Interviewer: The target is the cell division protein FtsZ from Prevotellaceae, with this sequence: MKGNIKQGQELEALINQITSIPMTVAIKEEDLDYLHQAKAILKRRIHSFPKDDEPRVDSVIRELEDFGNIDYSQYDRIVIQIVTSSAYPLMMNELNRLVSLIDGKFSQAGVLWGIGTDNKLGDKILLQLVCSCQE

The starting minibinder is: NLLKEWNKPLREHVKIGADIEKEIEAAEKRGDKKEVERLMRKYEETVEEGARESNAIAREWAPEKDQ

A model of the two together, with the target as the first chain:
Amino acid sequence: MKGNIKQGQELEALINQITSIPMTVAIKEEDLDYLHQAKAILKRRIHSFPKDDEPRVDSVIRELEDFGNIDYSQYDRIVIQIVTSSAYPLMMNELNRLVSLIDGKFSQAGVLWGIGTDNKLGDKILLQLVCSCQE
Amino acid sequence: NLLKEWNKPLREHVKIGADIEKEIEAAEKRGDKKEVERLMRKYEETVEEGARESNAIAREWAPEKDQ
Repeated sequence: MKGNIKQGQELEALINQITSIPMTVAIKEEDLDYLHQAKAILKRRIHSFPKDDEPRVDSVIRELEDFGNIDYSQYDRIVIQIVTSSAYPLMMNELNRLVSLIDGKFSQAGVLWGIGTDNKLGDKILLQLVCSCQE
Repeated sequence: NLLKEWNKPLREHVKIGADIEKEIEAAEKRGDKKEVERLMRKYEETVEEGARESNAIAREWAPEKDQ
């Protein structure tokens, strides 16, 4: 059993975590109903933590690429939520790089996008990733 | 197989965004700050519209609830 505890409670908490964030490109609770039937669910919650003077998005991409022990090819459904503050909004080049990464890394998966705002983030990016497979 | 169809509108809008980036660069060279701001907003709106269209496709292809 993934997570080693009641998967229903963990899944409901994950859905609430995602849907409670105000979004300009929204993910609704019904968009995530399919997760109740998924055979496997992997979640990632990544805050940007840039090293030196690198752009904040570089640290998020590095975290996604550095998980070399995770085989993402088994997942056929992807939810990605990108969250920034109003003071430090997601920039065009940041979004373009994230879209390019997801398109390349998850070329065989369907992808659902959320773009949201959380003013407690300061200048950070929060990326939440939910990968699942039905079979 | 053909699962890439879900993200196609977003990828297409991102490609349109590359053209807008070139316009931004030209406006920056002219010192036209209002045009830069307008183009940045246009880029953001373009990508958001692409994401909404891709999501609409993904929602259609999501598994239906069992009877």

Designer: All the structures and binding outcomes we discuss are computed predictions, not measurements.

Interviewer: What happens when the binder takes Leu10→Glu and Leu39→Ile?

Designer: Leu10, in the binder's first helix, rests against the target's Val99 and Trp113, while Leu39, in the second, makes no lasting contact. The predicted effect is negative, and the mutant has no reliable bound structure. The likely cause is putting a charge against a hydrophobic patch. The starting design remains the parent, the best so far, on which each mutant is built.

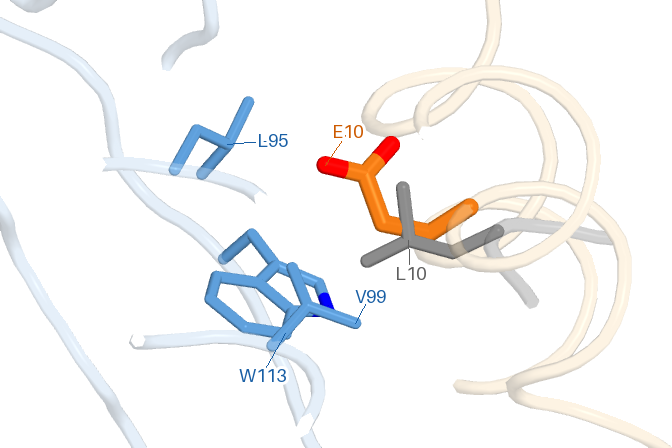
Leu10→Glu near target Leu95, Val99 and Trp113, with the old side chain gray, the new one orange and target residues blue. Only one of the repeated predictions is pictured each time, with dashes for its possible hydrogen bonds; some don't hold up in repeat predictions, and the text doesn't count them.

Interviewer: How about Lys4→Ala with Val14→Ile?

Designer: Both are in the first helix, where Lys4 grazes target Ser107 and Val14 sits against target Asn96. The predicted effect is neutral, so the parent stays. Ala4 still grazes Ser107, and Ile14 leans on target Val99. There seems to be room for the extra carbon.

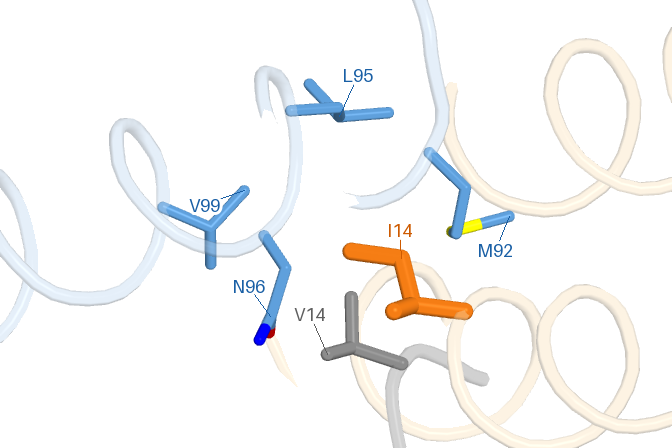
Val14→Ile beside target Met92, Leu95, Asn96 and Val99.

Interviewer: And Tyr43→Phe with Asp66→Asn, in the second helix?

Designer: Tyr43 lies against target Met92 and hydrogen-bonds to its backbone, while Asp66 has no steady partner. This pair is neutral in the prediction and is not kept. Phe43 retains the packing but lacks the hydroxyl for the bond, which suggests that bond is worth little. Asn66 finds no partner either.

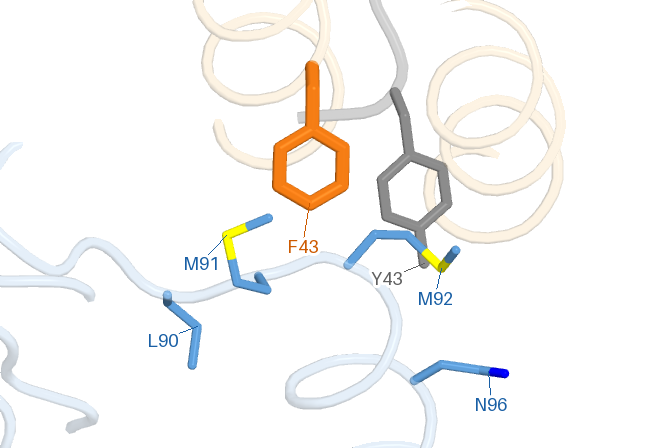
Tyr43→Phe with target Leu90, Met91, Met92 and Asn96.

Interviewer: What do Asn1→His and Arg59→Ala do?

Designer: Asn1, at the binder's tip, only brushes target Gln108. Arg59, in the second helix, forms a salt bridge with the target's Asp31, touches its Leu112 and bonds to its Ala26 backbone. Here the predicted effect is negative, with no dependable placement on the target. Alanine can make neither side-chain bond, so I suspect the loss of arginine, though the pair does not isolate it.

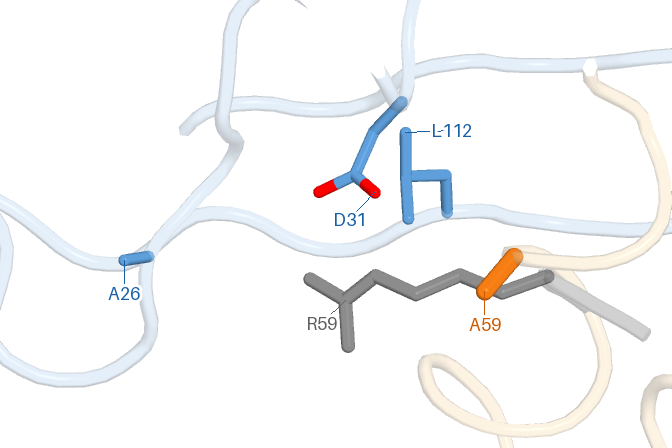
Arg59→Ala near target Ala26, Asp31 and Leu112.

Interviewer: Suppose Val14→Ile comes with Trp6→Gln.

Designer: Trp6, in the first helix, lies over target Ala109 and Gly110, and Val14 meets target Asn96. The predicted effect is positive, and this mutant becomes the parent. Gln6 touches target Val111 and hydrogen-bonds to its backbone, while Ile14 reaches the target's Met92, Leu95 and Asn96. Binder Leu3 loses target Gln108, and binder Arg52 loses its bond to target Thr24. An amide plausibly suits exposed strand backbone, and isoleucine the greasy helix surface. Since Ile14 brought no gain alongside Ala4, the two changes may work together.

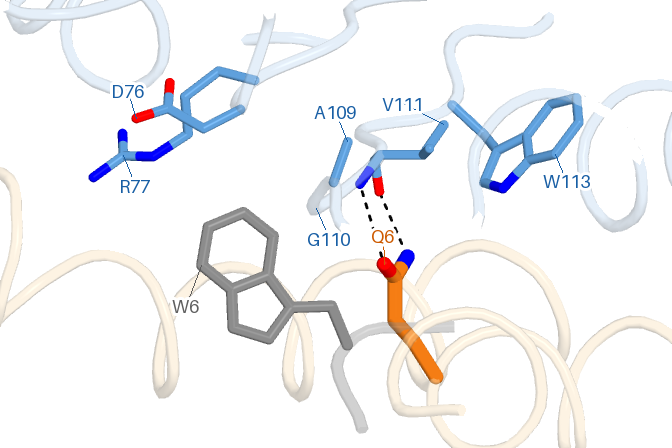
Trp6→Gln with target Ala109, Gly110, Val111 and Trp113.

Interviewer: On that parent, what about Asn1→Thr and Ala18→Trp?

Designer: Asn1 skims target Ser107, and Ala18, in the first helix, just reaches target Met92. The effect is predicted to be negative, and no trustworthy complex emerges. Tryptophan may be too large for the space at position 18. A light contact need not mean there is room to spare.

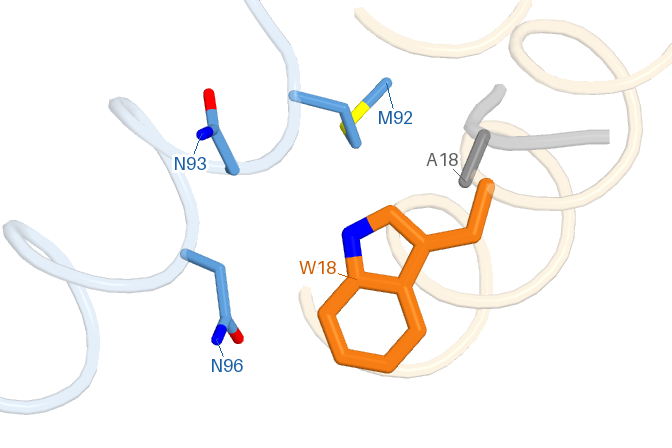
Ala18→Trp beside target Met92, Asn93 and Asn96.

Interviewer: How does Leu3→Met fare with Asn55→Leu?

Designer: Leu3 now nestles against target Phe106 and Val111. Asn55, in the second helix, contacts target Leu112 and Trp113 and bonds to the Trp113 backbone. The prediction is a negative effect, with the binding arrangement uncertain. Leucine's side chain cannot make that hydrogen bond, which is one plausible cause, but the more flexible methionine could also contribute.

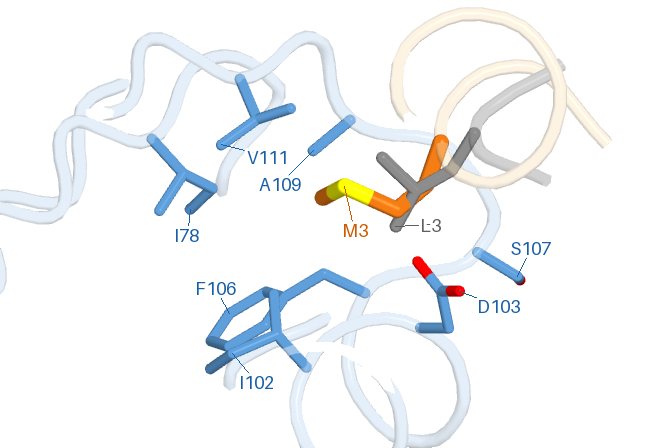
Leu3→Met among target Ile102, Phe106, Ala109 and Val111.

Interviewer: And Gln6→Ser with Glu21→Ile?

Designer: Each of these first-helix residues touches a target residue and bonds to its backbone: Val111 for Gln6, Met92 for Glu21. The predicted effect is neutral, and the parent stands. Both new side chains make only glancing contact. However, binder Asn7 gains target Val111 and binder Arg52 recovers its bond to target Thr24, which may offset the losses.

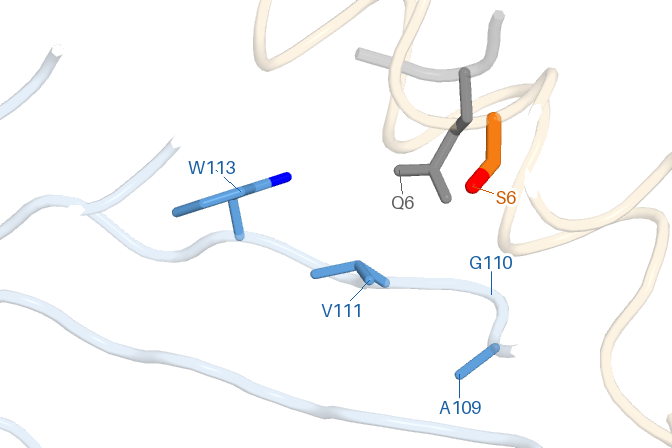
Gln6→Ser near target Ala109, Gly110, Val111 and Trp113.

Interviewer: What comes of Glu48→Ala and Pro63→Lys?

Designer: Both are in the second helix. Glu48 presses on target Thr24 and Val25, and Pro63 has no persistent contact. The predicted effect is strongly positive, so both changes enter the parent. Ala48 hardly reaches Val25, and Lys63 has no steady partner. Elsewhere, binder Leu3 regains target Gln108, and binder Gln6 and Arg52 gain bonds to the target backbone at Ala109 and Thr24. Removing a carboxylate beside a valine may ease burial, and replacing proline may steady the helix, but I cannot divide the credit.

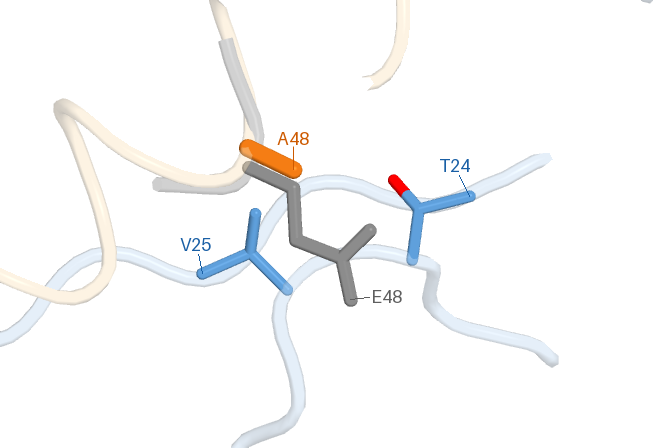
Glu48→Ala beside target Thr24 and Val25.

Interviewer: What if Asn55→Ile is paired with Ala62→Gln?

Designer: Asn55 has its bond to the target's Trp113 backbone, and Ala62 grazes target Arg77. This gives a strongly negative predicted effect. Ile55 touches target Val25 and Trp113 without the bond, and Gln62 makes only faint contacts. Binder Arg52 also lets go of target Thr24, and binder Arg59 of target Leu112. Together with the leucine mutant, this suggests that position 55 needs a polar group facing the strand.

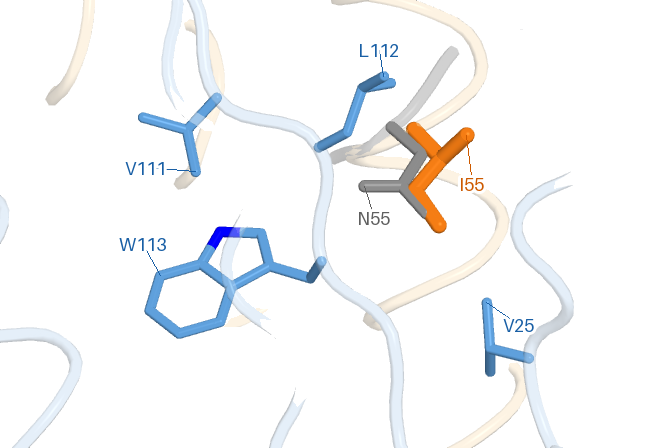
Asn55→Ile with target Val25, Val111, Leu112 and Trp113.

Interviewer: How do Asn7→Trp and Ala58→Glu compare with the parent?

Designer: Asn7, in the first helix, hydrogen-bonds to target Asp103 and Trp113. Ala58, in the second, brushes target Val111. Their predicted effect is negative. Trp7 spreads over the target's Val99, Ile102, Asp103, Val111 and Trp113, and Glu58 lies along the strand and bonds to the Val111 backbone. But Asn7's bonds are gone, and binder Gln6 stops packing against Val111. The added surface apparently does not repay those losses or the cost of partly burying a charge.

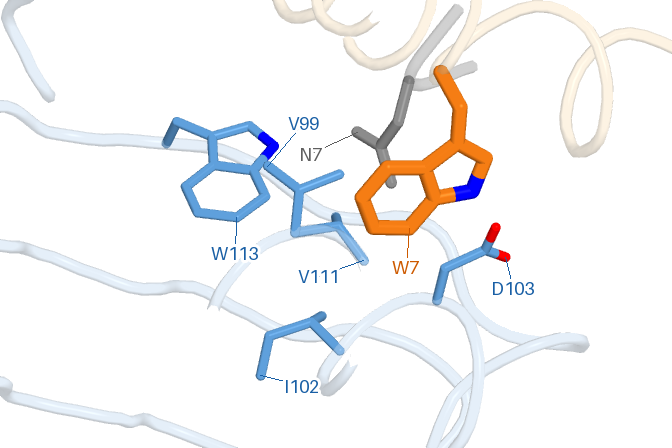
Asn7→Trp among target Val99, Ile102, Asp103, Val111 and Trp113.

Interviewer: What about Arg59→Gln with Ala62→Gly?

Designer: Arg59 pairs with target Asp31 and touches target Leu112, while Ala62 is just within reach of target Arg77. The prediction comes out neutral, so neither is kept. Gln59 hydrogen-bonds to Asp31 and still meets Leu112, and the Gly62 backbone bonds to Arg77. A long polar side chain may be enough at 59, though new contacts from binder Ala58 and Trp61 could be compensating.

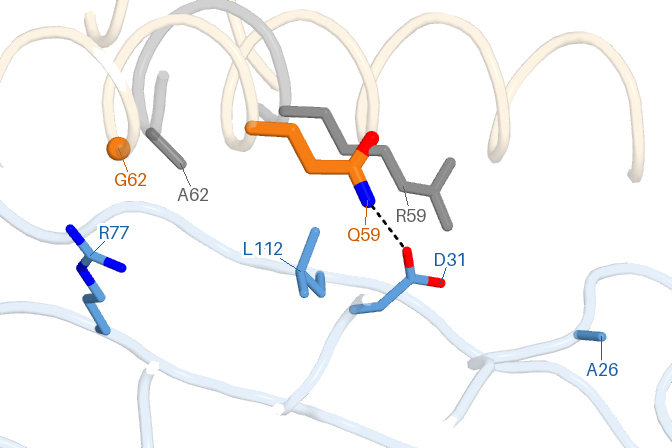
Arg59→Gln and Ala62→Gly near target Ala26, Asp31, Arg77 and Leu112.

Interviewer: And Leu10→Met with Ala58→Trp?

Designer: Leu10 sits on target Val99 and Trp113, and Ala58 lightly meets target Val111. The predicted effect is again neutral, leaving the parent in place. Met10 keeps both partners and adds target Leu95, as suits a hydrophobic site. Trp58 covers the target's Asp31, Tyr34 and Gly110 through Leu112, but binder Arg59 loses Leu112 and binder Leu3 loses target Ala109. The gains and losses may cancel.

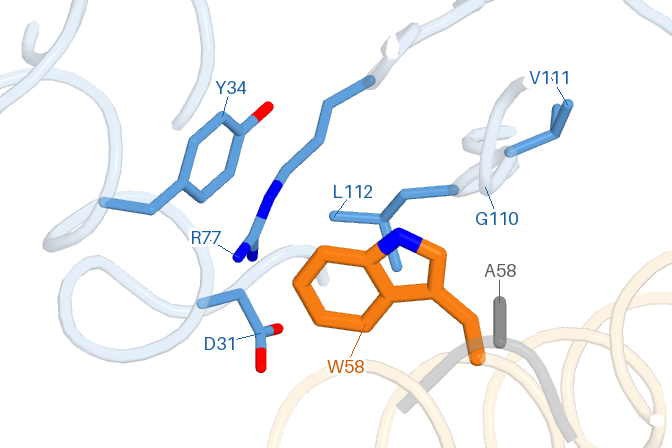
Ala58→Trp with target Asp31, Tyr34, Gly110, Val111 and Leu112.

Interviewer: Where do Gln6→Val and Glu21→Lys lead?

Designer: Gln6 bonds to the target backbone at Ala109 and Val111. Glu21 lies against target Met91 and Met92 and bonds to the latter's backbone. The computed effect is negative. Val6 and Lys21 keep only marginal contact, and binder Tyr43 loses a bond to the target's Leu90 backbone. Lost bonds cannot be the whole explanation, since serine and isoleucine were tolerated here in an earlier parent. Valine's weak helix preference or the reversed charge may matter.

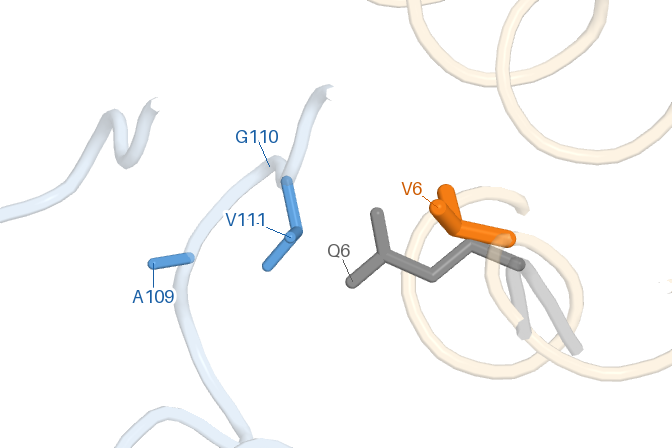
Gln6→Val beside target Ala109, Gly110 and Val111.

Interviewer: What is predicted for Leu3→Tyr and Tyr43→Ile?

Designer: Leu3 touches the target loop at Gln108 and Ala109, and Tyr43 meets target Met92 and bonds to target Leu90. The predicted effect is neutral, and the parent is unchanged. Tyr3 extends to target Gly110, Ile43 keeps Met92, and binder Val47 picks up target Leu95. Position 43 seems to need neither a hydroxyl nor a ring.

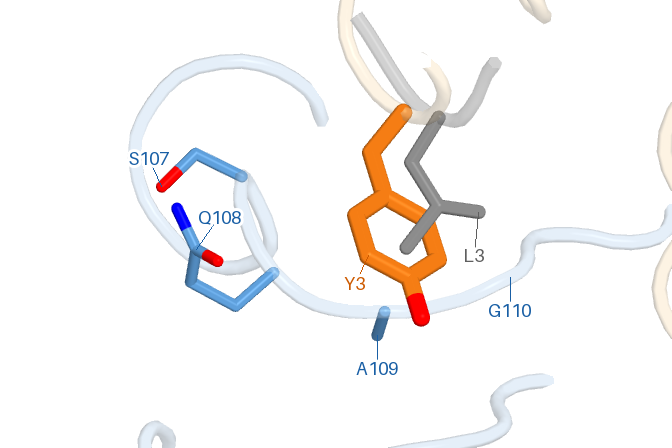
Leu3→Tyr near target Ser107, Gln108, Ala109 and Gly110.

Interviewer: How about Arg11→His with Glu21→Ala?

Designer: Arg11, in the first helix, rests on target Val99 and forms a salt bridge with target Asp103. Glu21 holds target Met91 and Met92. The predicted effect is large and negative. His11 keeps Val99 but offers Asp103 only a hydrogen bond, and Ala21 loses steady contact. Weakening two separate anchors on one helix is the probable cause, although their shares are unknown.

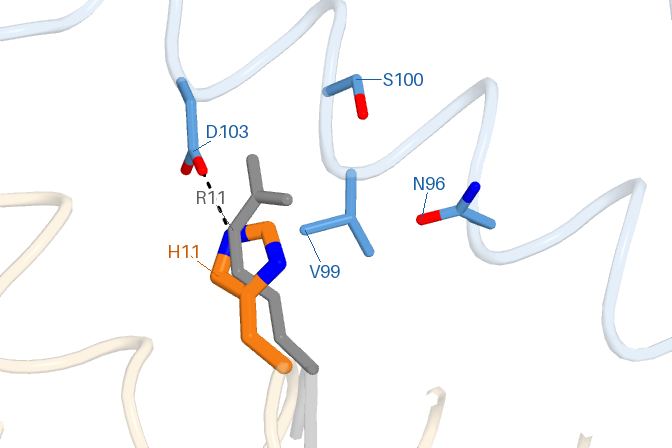
Arg11→His with target Asn96, Val99, Ser100 and Asp103.

Interviewer: And Gln6→Met with Lys65→His?

Designer: Gln6 has its backbone bonds to target Ala109 and Val111, and Lys65, near the binder's end, forms a salt bridge with target Asp76. This mutant's predicted effect is neutral, so it is set aside. Met6 lies against target Gly110 and Val111 without the bonds, and His65 hydrogen-bonds to Asp76. Packing by a long, unbranched side chain may be enough at position 6.

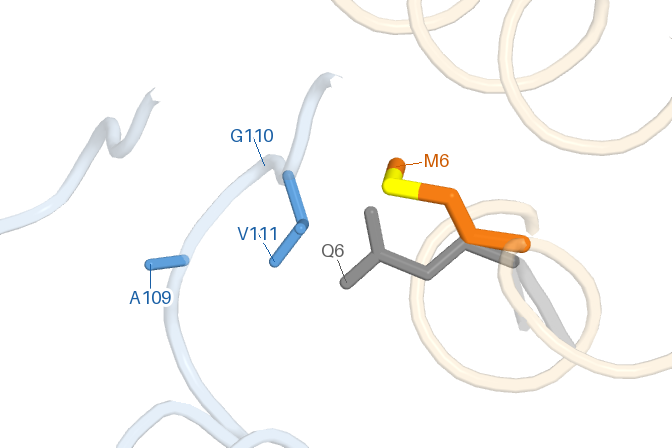
Gln6→Met beside target Ala109, Gly110 and Val111.

Interviewer: What happens with Tyr43→Ala and Asn55→Ser?

Designer: Tyr43 contacts target Met92 and bonds to the target's Leu90 backbone. Asn55 touches target Leu112 and Trp113 and bonds to the latter's backbone. The effect is predicted to be positive, making this the new parent. Ser55 preserves the bond and the Leu112 contact, while Ala43 scarcely reaches Met92. Binder Val47 gains target Leu95, and binder Ala58 gains target Gly110 and Val111. Smaller side chains may let the second helix settle closer, though neither change is seen alone.

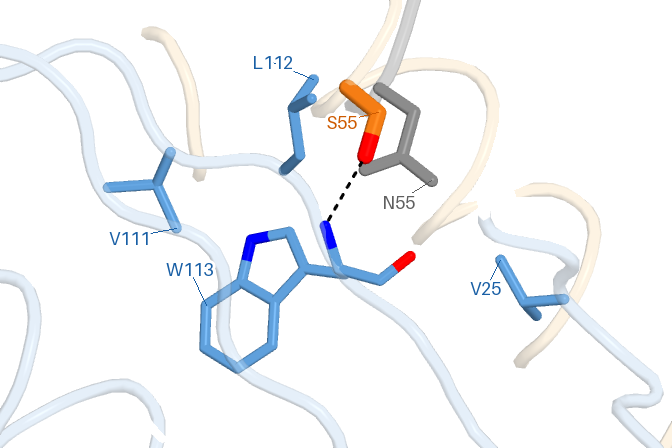
Asn55→Ser near target Val25, Val111, Leu112 and Trp113.

Interviewer: What about Leu10→Arg with Ala62→Asp?

Designer: Leu10 still rests on target Val99 and Trp113, and Ala62 skims target Arg77. The predicted effect is strongly negative. Arg10 touches the same residues, and Asp62 even forms a salt bridge with Arg77. But binder Asn7 loses its hold on Trp113, and binder Arg11 comes off Val99. As with glutamate at 10, a charge in this hydrophobic patch is the likely problem.

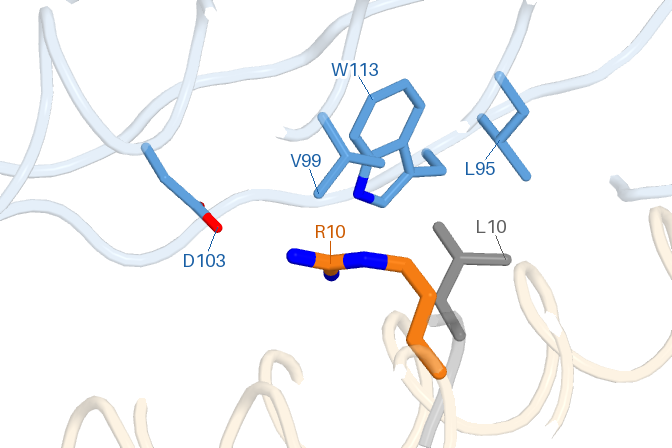
Leu10→Arg among target Leu95, Val99, Asp103 and Trp113.

Interviewer: Which design ranks best overall?

Designer: The one carrying Trp6→Gln, Val14→Ile, Tyr43→Ala, Glu48→Ala, Asn55→Ser and Pro63→Lys. It ranks far above the start, and its interface is predicted with confidence. Its sequence is: NLLKEQNKPLREHIKIGADIEKEIEAAEKRGDKKEVERLMRKAEETVAEGARESSAIAREWAKEKDQ

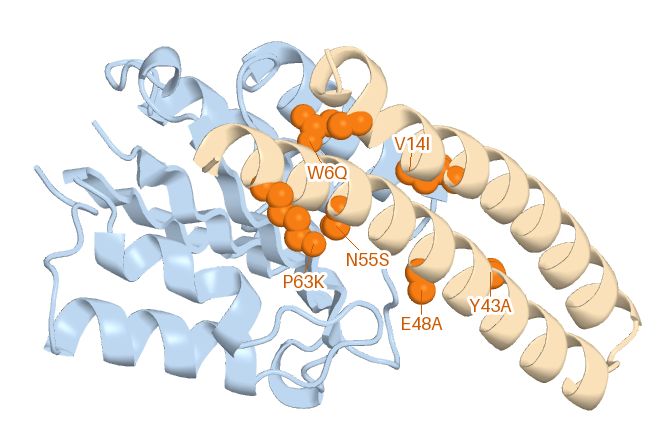
The whole final complex, with the target pale blue, the binder pale orange and side chains that differ from the start as orange spheres.

Interviewer: So what does this target want from a binder?

Designer: On the binder's first helix, the predictions favor hydrophobic side chains at 10 and 14, against the target's Met92, Leu95, Val99 and Trp113. Around them sit polar anchors: Asn7 and Arg11 toward target Asp103, and Glu21 toward the target's Met92 backbone. Glutamine at 6 suits the target strand, although methionine and serine are tolerated.

On the second helix, they favor a small hydrogen-bonding residue at 55 for the target's Trp113 backbone, and arginine or glutamine at 59 for its Asp31. Alanines at 43 and 48 and lysine in place of proline at 63 all appear in improved mutants.

They disfavor charge at 10 and hydrophobic replacements at 55, and more tentatively tryptophan at 7 or 18 and alanine at 59. Because the changes come in pairs, each of these assignments is an inference. Overall, the predictions favor a close fit that keeps the polar anchors over simply covering more of the target.